Side-chain swaps in a minibinder against a bacterial DUF1858 domain-containing protein

Target, the DUF1858 domain-containing protein: MKKVTEDMTIAEVLKMDREVAGIFMKYGLHCLGCPGATMESISDAGNVHGIDVSLLIADLNKHFESN

Starting binder, 94 residues: SPERDLTKTYITWLSDITDTLEVQTHEMARDPNVSVATVRKAIAQGEFMLEEFEILVEEVKDDPELHRMLLRARRILRRSLRILRRVLRRALAR

Modelled complex:
Amino acid sequence: MKKVTEDMTIAEVLKMDREVAGIFMKYGLHCLGCPGATMESISDAGNVHGIDVSLLIADLNKHFESN
Amino acid sequence: SPERDLTKTYITWLSDITDTLEVQTHEMARDPNVSVATVRKAIAQGEFMLEEFEILVEEVKDDPELHRMLLRARRILRRSLRILRRVLRRALAR
């Protein structure tokens, strides 16, 4: 059972499948200026960058449903 | 190939994060008041990235340019972690 939730860290999701890095990059979450950001929750990192976290989570879960 | 393109993208992303962490490591080393929590978070990120680099180095051994990029990044990251651990000891001693 694999569901990505917004309180998971970016690092946790990347360990599930590194291919999701492309999804994070699509939303601008490559975190170049935030060295601790991969250890923050998806919700916290997304809110800092002004991203619709619900859409990001939906895309991540769609990835895991298809793969 | 699409698979190699995704791997190259991920490696480039990790390398950029490593360079940013290197800069912030030196900033933290110069700041006598940096919090323990900030330093611990930087260490945790560096350790996650080091695990990723160890895996990726084996995956791209047959691509000299990507391999060289990873080895450079891993070397910088290991140095940054040594500095961060020293900064943590300093912060805990306050």

The site on the target had a hydrophobic patch around L14, A21, F24 and M25, bordered by the charged K15, R18 and E19. Beside it, a loop ran from L29 to G36 and led into A37, T38, M39 and E40. The binder's first helix set Y10 against target R18 and A21 and W13 against target L14, A21 and H30, then followed the loop with D16, T20 and Q24. Its second helix supplied F48 for packing, Q45 for hydrogen bonds, and K41, E51 and E59 for salt bridges.

All structures and effects came from comparing computed models, and none was measured. Each variant was judged against its parent, the best design up to that point.

Swapping E to R at position 52 gave a variant that was predicted to bind worse. The glutamate, on the second helix, had only grazed target K15, and with arginine the binder could not be placed reliably. A positive charge may have been unwelcome near target K15 and R18. The starting design remained the parent.

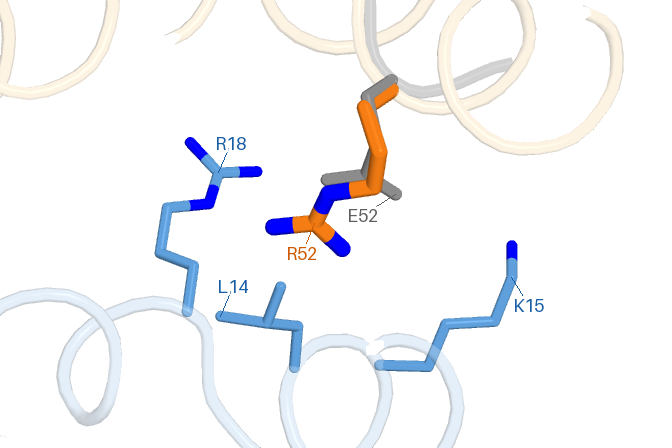
E to R at position 52, overlaid on the parent's pose, with the old side chain gray, the new one orange and target L14, K15 and R18 blue. These views use one predicted model apiece and draw its polar contacts as dashes; a bond that most other predictions lack is treated as absent in the text.

With T to N at position 20, the predicted effect was neutral. The threonine, on the first helix, had formed a hydrogen bond to the backbone of target L32, whereas asparagine only brushed target H30, C31 and L32. That bond apparently contributed little. The swap was not kept.

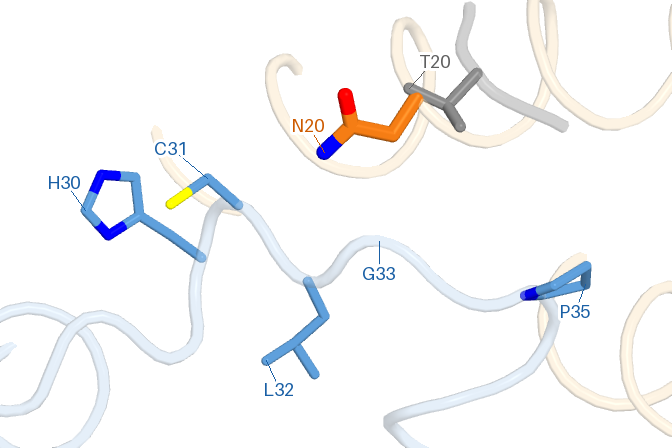
T to N at position 20, beside target H30, C31, L32, G33 and P35.

The variant with W to F at position 13 was predicted to bind far better. Phenylalanine gave up tryptophan's hydrogen bond to the backbone of target H30, but still lay against target L14, A21 and H30 and also reached F24 and M25. Nearby, binder D16 and I17 came against target H30, while binder T9 left target M25. The smaller, wholly nonpolar ring probably settled more easily into the hydrophobic patch, which outweighed the lost bond. This variant became the parent.

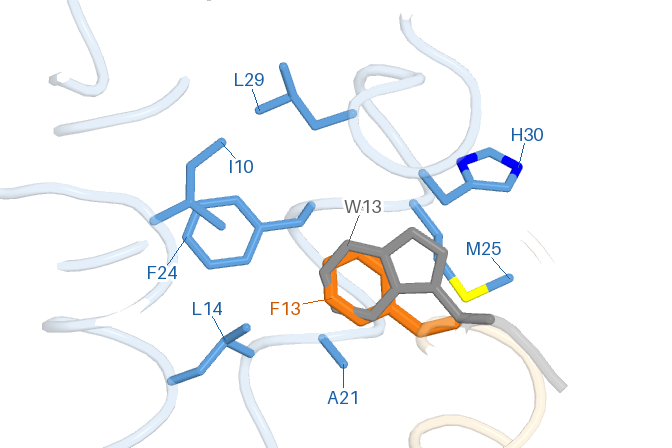
W to F at position 13, among target L14, A21, F24, M25 and H30.

Three second-helix swaps came together, K to E at position 41, A to V at position 42 and A to L at position 44, and the predicted effect was strongly negative. The lysine had formed a salt bridge with target E40, and glutamate put a like charge next to it. Valine gained packing against target P35, but leucine made less contact with target M39 than alanine had. Charge repulsion was a plausible cause, though its share could not be separated from the other swaps.

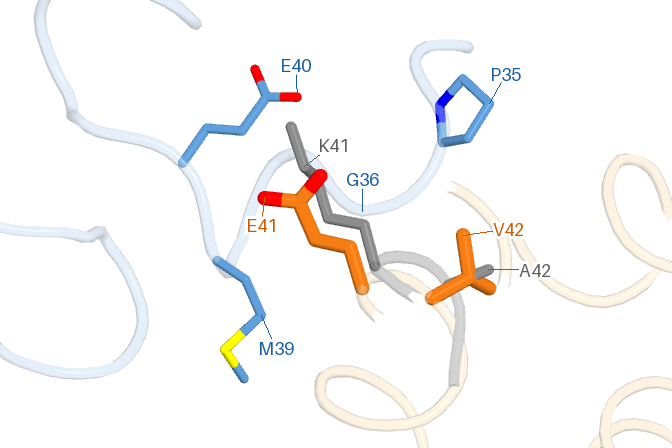
K to E at position 41 and A to V at position 42, with target P35, G36, M39 and E40.

A variant combining F to W at position 13, K to Y at position 41 and L to F at position 56 was predicted to bind far worse. Its modelled complex was too uncertain to show new contacts. The swaps replaced the ring in the hydrophobic patch, removed the charge that paired with target E40, and enlarged a residue that had only skimmed target R18. Any of them might have contributed.

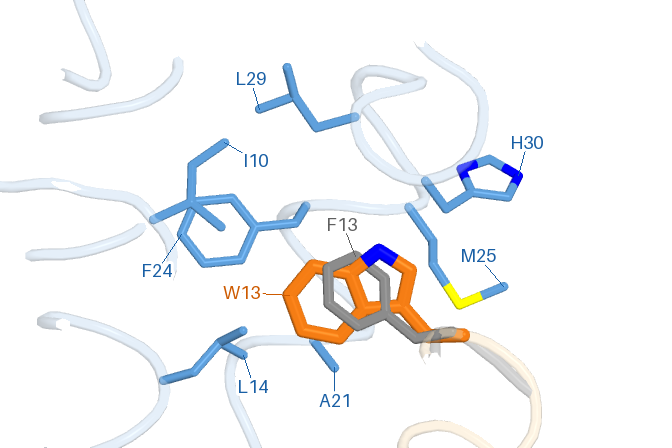
F to W at position 13, overlaid on the parent's pose, with target L14, A21, F24, M25 and H30.

Q to H at position 24 left predicted binding about the same. Both side chains formed a hydrogen bond to the backbone of target G33 and rested against P35, and histidine added some packing on G33. One polar group seemed able to stand in for the other along this loop. The parent kept its glutamine.

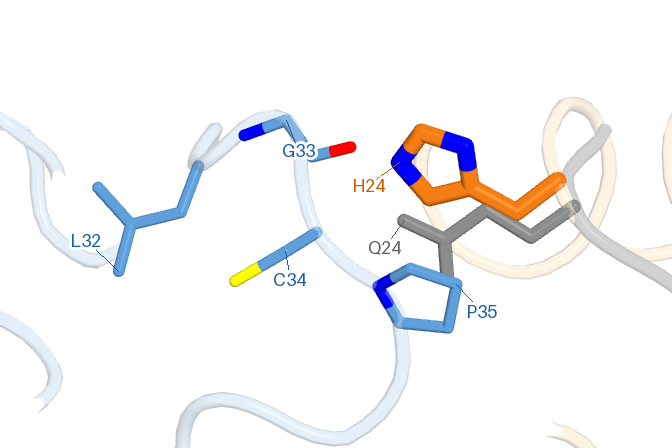
Q to H at position 24, next to target L32, G33, C34 and P35.

For Y to H at position 10, A to M at position 42 and F to V at position 48 together, the predicted effect was large and negative. In the parent, the tyrosine had covered target L14, R18 and A21, the phenylalanine had covered target A11, L14, K15 and T38, and the alanine had scarcely met target P35 and G36. The variant had no dependable binding geometry. Shrinking both aromatic residues around target L14 may have cost too much packing, but no swap was isolated.

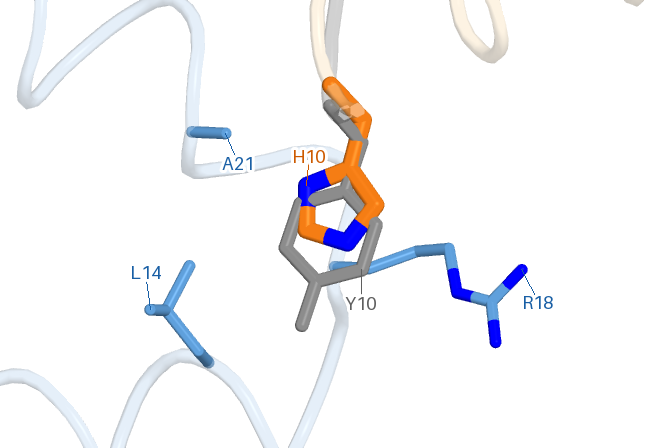
Y to H at position 10, overlaid on the parent's pose, with target L14, R18 and A21.

After Q to S at position 45, the design was predicted to bind better. Glutamine had formed hydrogen bonds with target T38 and the backbone of A37 and T38. Serine kept the bonds to T38, bonded to the backbone of G36 in place of A37, and touched M39. Binder F13 now reached target I10, binder I17 met target T38, and binder K41 shifted its packing from target E40 to M39. The shorter side chain may have let the helices sit closer while still satisfying the target's backbone. This variant, carrying F13 and S45, became the parent.

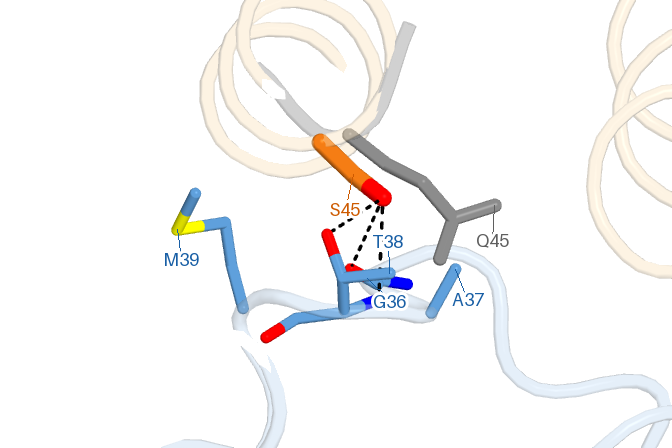
Q to S at position 45, with target G36, A37, T38 and M39.

F to I at position 13 had a strongly negative predicted effect. The ring had contacted target I10, L14, A21, F24, M25 and H30, and with isoleucine no trustworthy placement emerged. A shorter side chain that branches close to the backbone probably could not fill the same space.

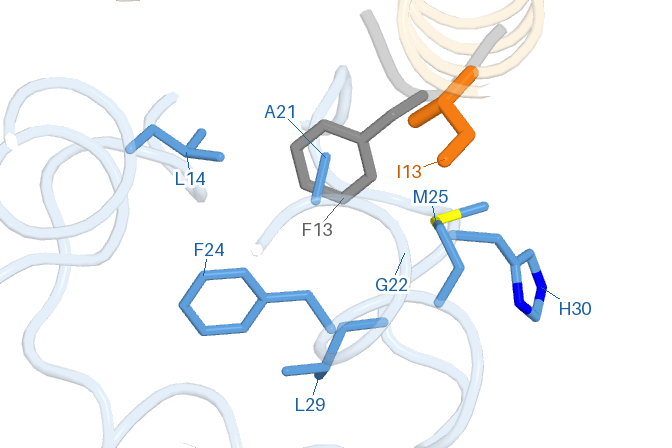
F to I at position 13, with target L14, A21, F24, M25 and H30.

The variant with Q to D at position 24 was predicted to bind about as well as the parent. Aspartate lost glutamine's hydrogen bonds to the backbone of target G33 and C34 and leaned on P35 instead. Packing appeared elsewhere, including binder A42 on target P35 and binder Y10 on target A21. Either the bonds mattered little or these gains offset them. The swap was not carried forward.

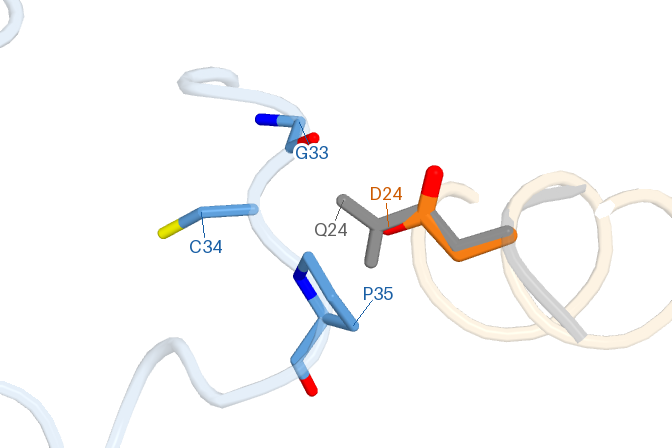
Q to D at position 24, beside target G33, C34 and P35.

With F to L at position 48, the design was predicted to bind far worse. Phenylalanine had spanned from target A11, L14 and K15 across to T38 and M39, while leucine barely reached M39. Binder I17 also lost its packing on target T38, and binder S45 its bond to that residue's backbone. Hydrophobic character alone seemed insufficient here, and the ring's length and flat face probably helped to seat the neighbouring contacts too.

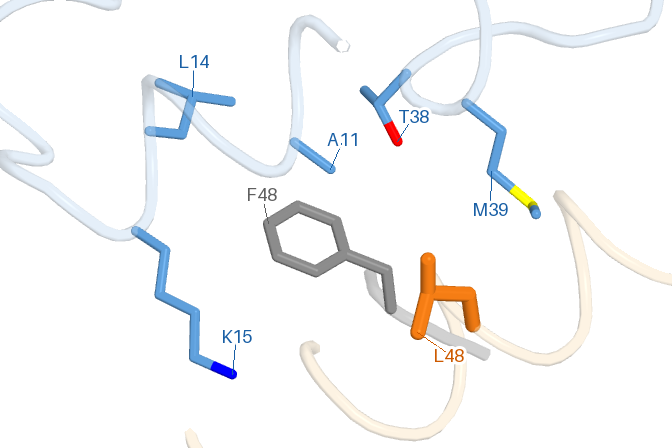
F to L at position 48, among target A11, L14, K15, T38 and M39.

D to S at position 16, I to R at position 17 and F to D at position 48 were made together, with a strongly negative predicted effect. Serine stayed against target H30, as aspartate had. R17 formed hydrogen bonds with the backbone of target H30 and L32 but lost isoleucine's contact with T38. D48 touched only target M39. Putting a charge where the ring had covered nonpolar surface was a likely cost, in line with the leucine result, although the other swaps could also have mattered.

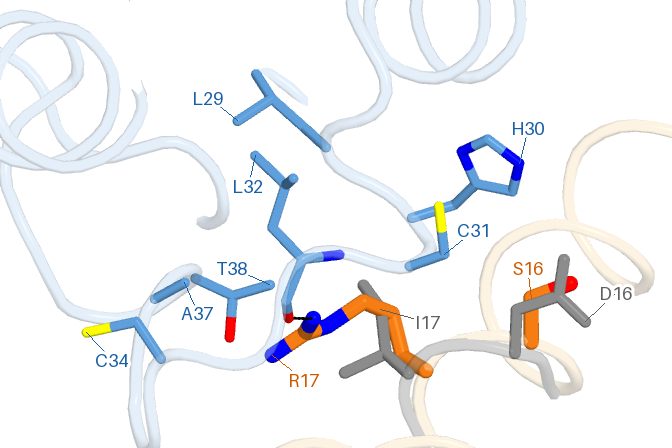
I to R at position 17 and D to S at position 16, with target L29, H30, L32 and T38.

The combination of Q to Y at position 24, S to T at position 45 and F to D at position 48 was predicted to bind far worse. The binder's position on the target was uncertain, so only the old contacts could be read. Loss of the F48 ring was again a suspect. Threonine's extra methyl might also have crowded target G36 and T38, and tyrosine's effect near target G33 was unknown.

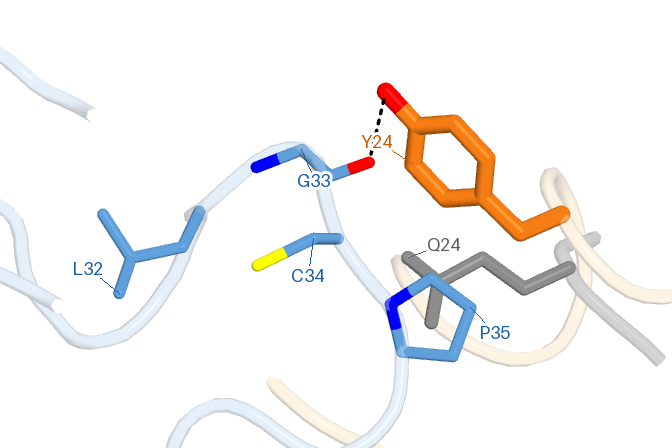
Q to Y at position 24, overlaid on the parent's pose, with target L32, G33, C34 and P35.

E to D at position 59 made no appreciable difference to predicted binding. Glutamate, near the end of the second helix, had formed a salt bridge with target R18, and the shorter aspartate held no lasting contact. Salt bridges at an interface's rim compete with water, which may explain why this one was dispensable. The parent stayed as it was.

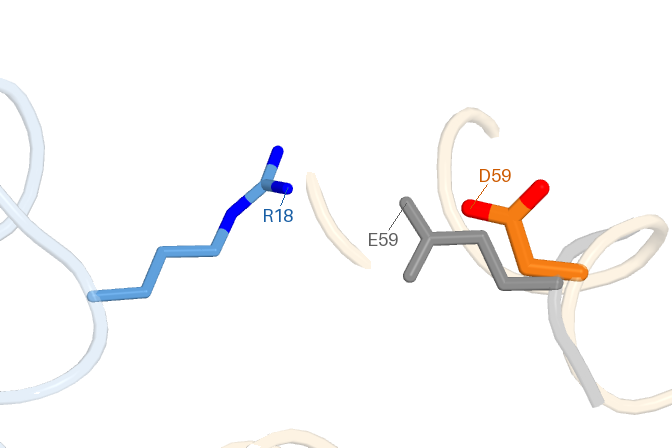
E to D at position 59, with target R18.

Made alone, F to W at position 13 was predicted to bind far worse. Tryptophan retained all of phenylalanine's partners, reached target T38 and formed a hydrogen bond to the backbone of target L29, so its own contacts did not explain the result. Binder I17 and M49, however, both lost their packing on target T38. The larger ring may have fitted only at the expense of its neighbours.

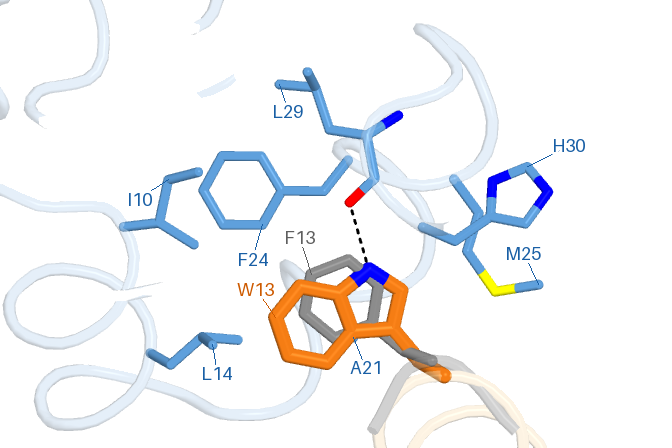
F to W at position 13, among target I10, L14, A21, F24, M25, L29 and H30.

For Q to H at position 24, D to N at position 62 and L to A at position 70 together, the predicted effect was positive. Histidine kept the hydrogen bond to the backbone of target G33, lost the one to C34 and added packing on P35. Binder positions 62, in a loop, and 70, in the third helix, had no persistent target contact before or after. Elsewhere, binder F13, K41 and A42 gained packing on target L29, E40 and P35, respectively. Histidine alone had been neutral in an earlier parent, so the gain could be assigned only to the set, perhaps through a small shift in how the helices sat. All three swaps passed into the new parent.

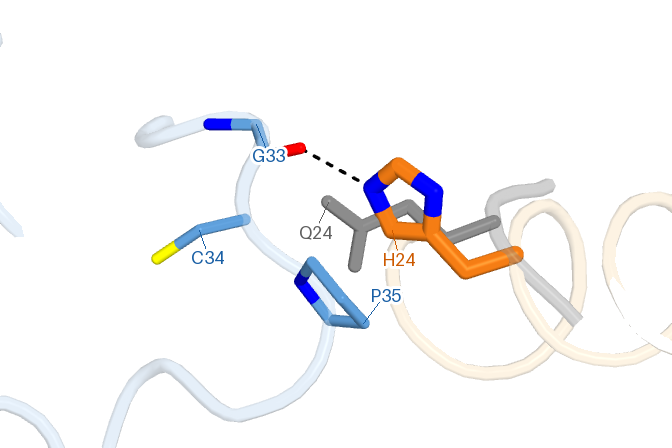
Q to H at position 24, with target G33, C34 and P35.

On this parent, F to I at position 13 was predicted to bind far worse. Isoleucine touched target A21, M25 and H30 but fell short of I10, L14, F24 and L29. On the second helix, binder K41 lost its salt bridge with target E40 and binder A44 left target M39, although binder E51 paired with target K15. An underfilled patch appeared to unsettle the wider interface.

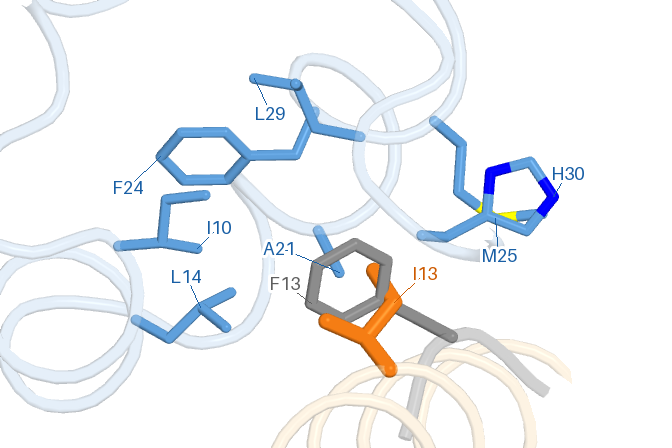
F to I at position 13, among target I10, L14, A21, F24, M25, L29 and H30.

The predicted effect of F to L at position 13 was negative. Leucine held on to target L14, A21, M25 and H30 but missed I10, F24 and L29, while binder T9 and Y10 came against target A21. It cost less than isoleucine, possibly because it still reached target L14, yet it did not replace the ring. The parent was retained.

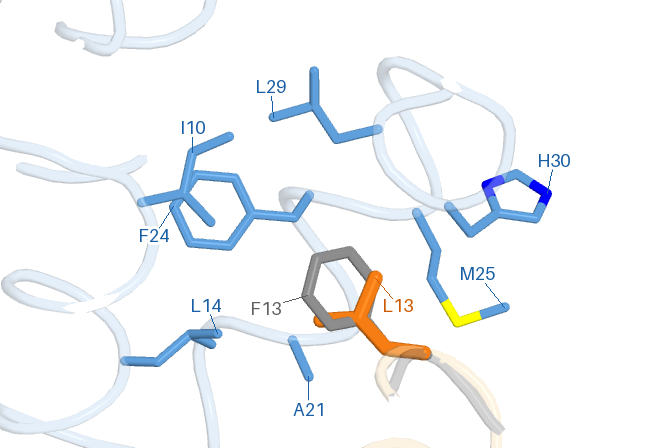
F to L at position 13, among target I10, L14, A21, F24, M25, L29 and H30.

The best design overall carried W to F at position 13, Q to H at position 24, Q to S at position 45, D to N at position 62 and L to A at position 70. It was predicted to bind far better than the start, and its interface was modelled with confidence.

Best design: SPERDLTKTYITFLSDITDTLEVHTHEMARDPNVSVATVRKAIASGEFMLEEFEILVEEVKNDPELHRMALRARRILRRSLRILRRVLRRALAR

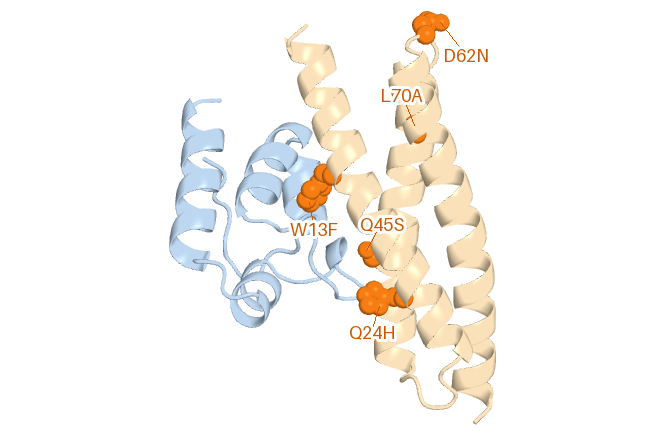
The whole complex, with the target pale blue, the binder pale orange and the side chains that differ from the start as orange spheres.

Taken together, the predictions favored a binder anchored by two phenylalanines. F13 filled the patch formed by target I10, L14, A21, F24, M25, L29 and H30, and F48 bridged from target A11, L14 and K15 to T38 and M39. At binder position 45 they favored a small hydrogen-bonding side chain, serine, against target G36 and T38. Binder Y10, I17 and M49 packed around these anchors and K41 paired with target E40, though none of these was swapped alone.

The edges were more forgiving: binder position 20 accepted asparagine, 24 accepted histidine or aspartate, and 59 accepted aspartate. H24, N62 and A70 were favored only as a group. The predictions argued against tryptophan or an aliphatic residue at position 13, loss of the ring at 48, and arginine at 52, where the best design's glutamate paired with target R18. Less certainly, they also disfavored an acidic residue at 41, facing target E40.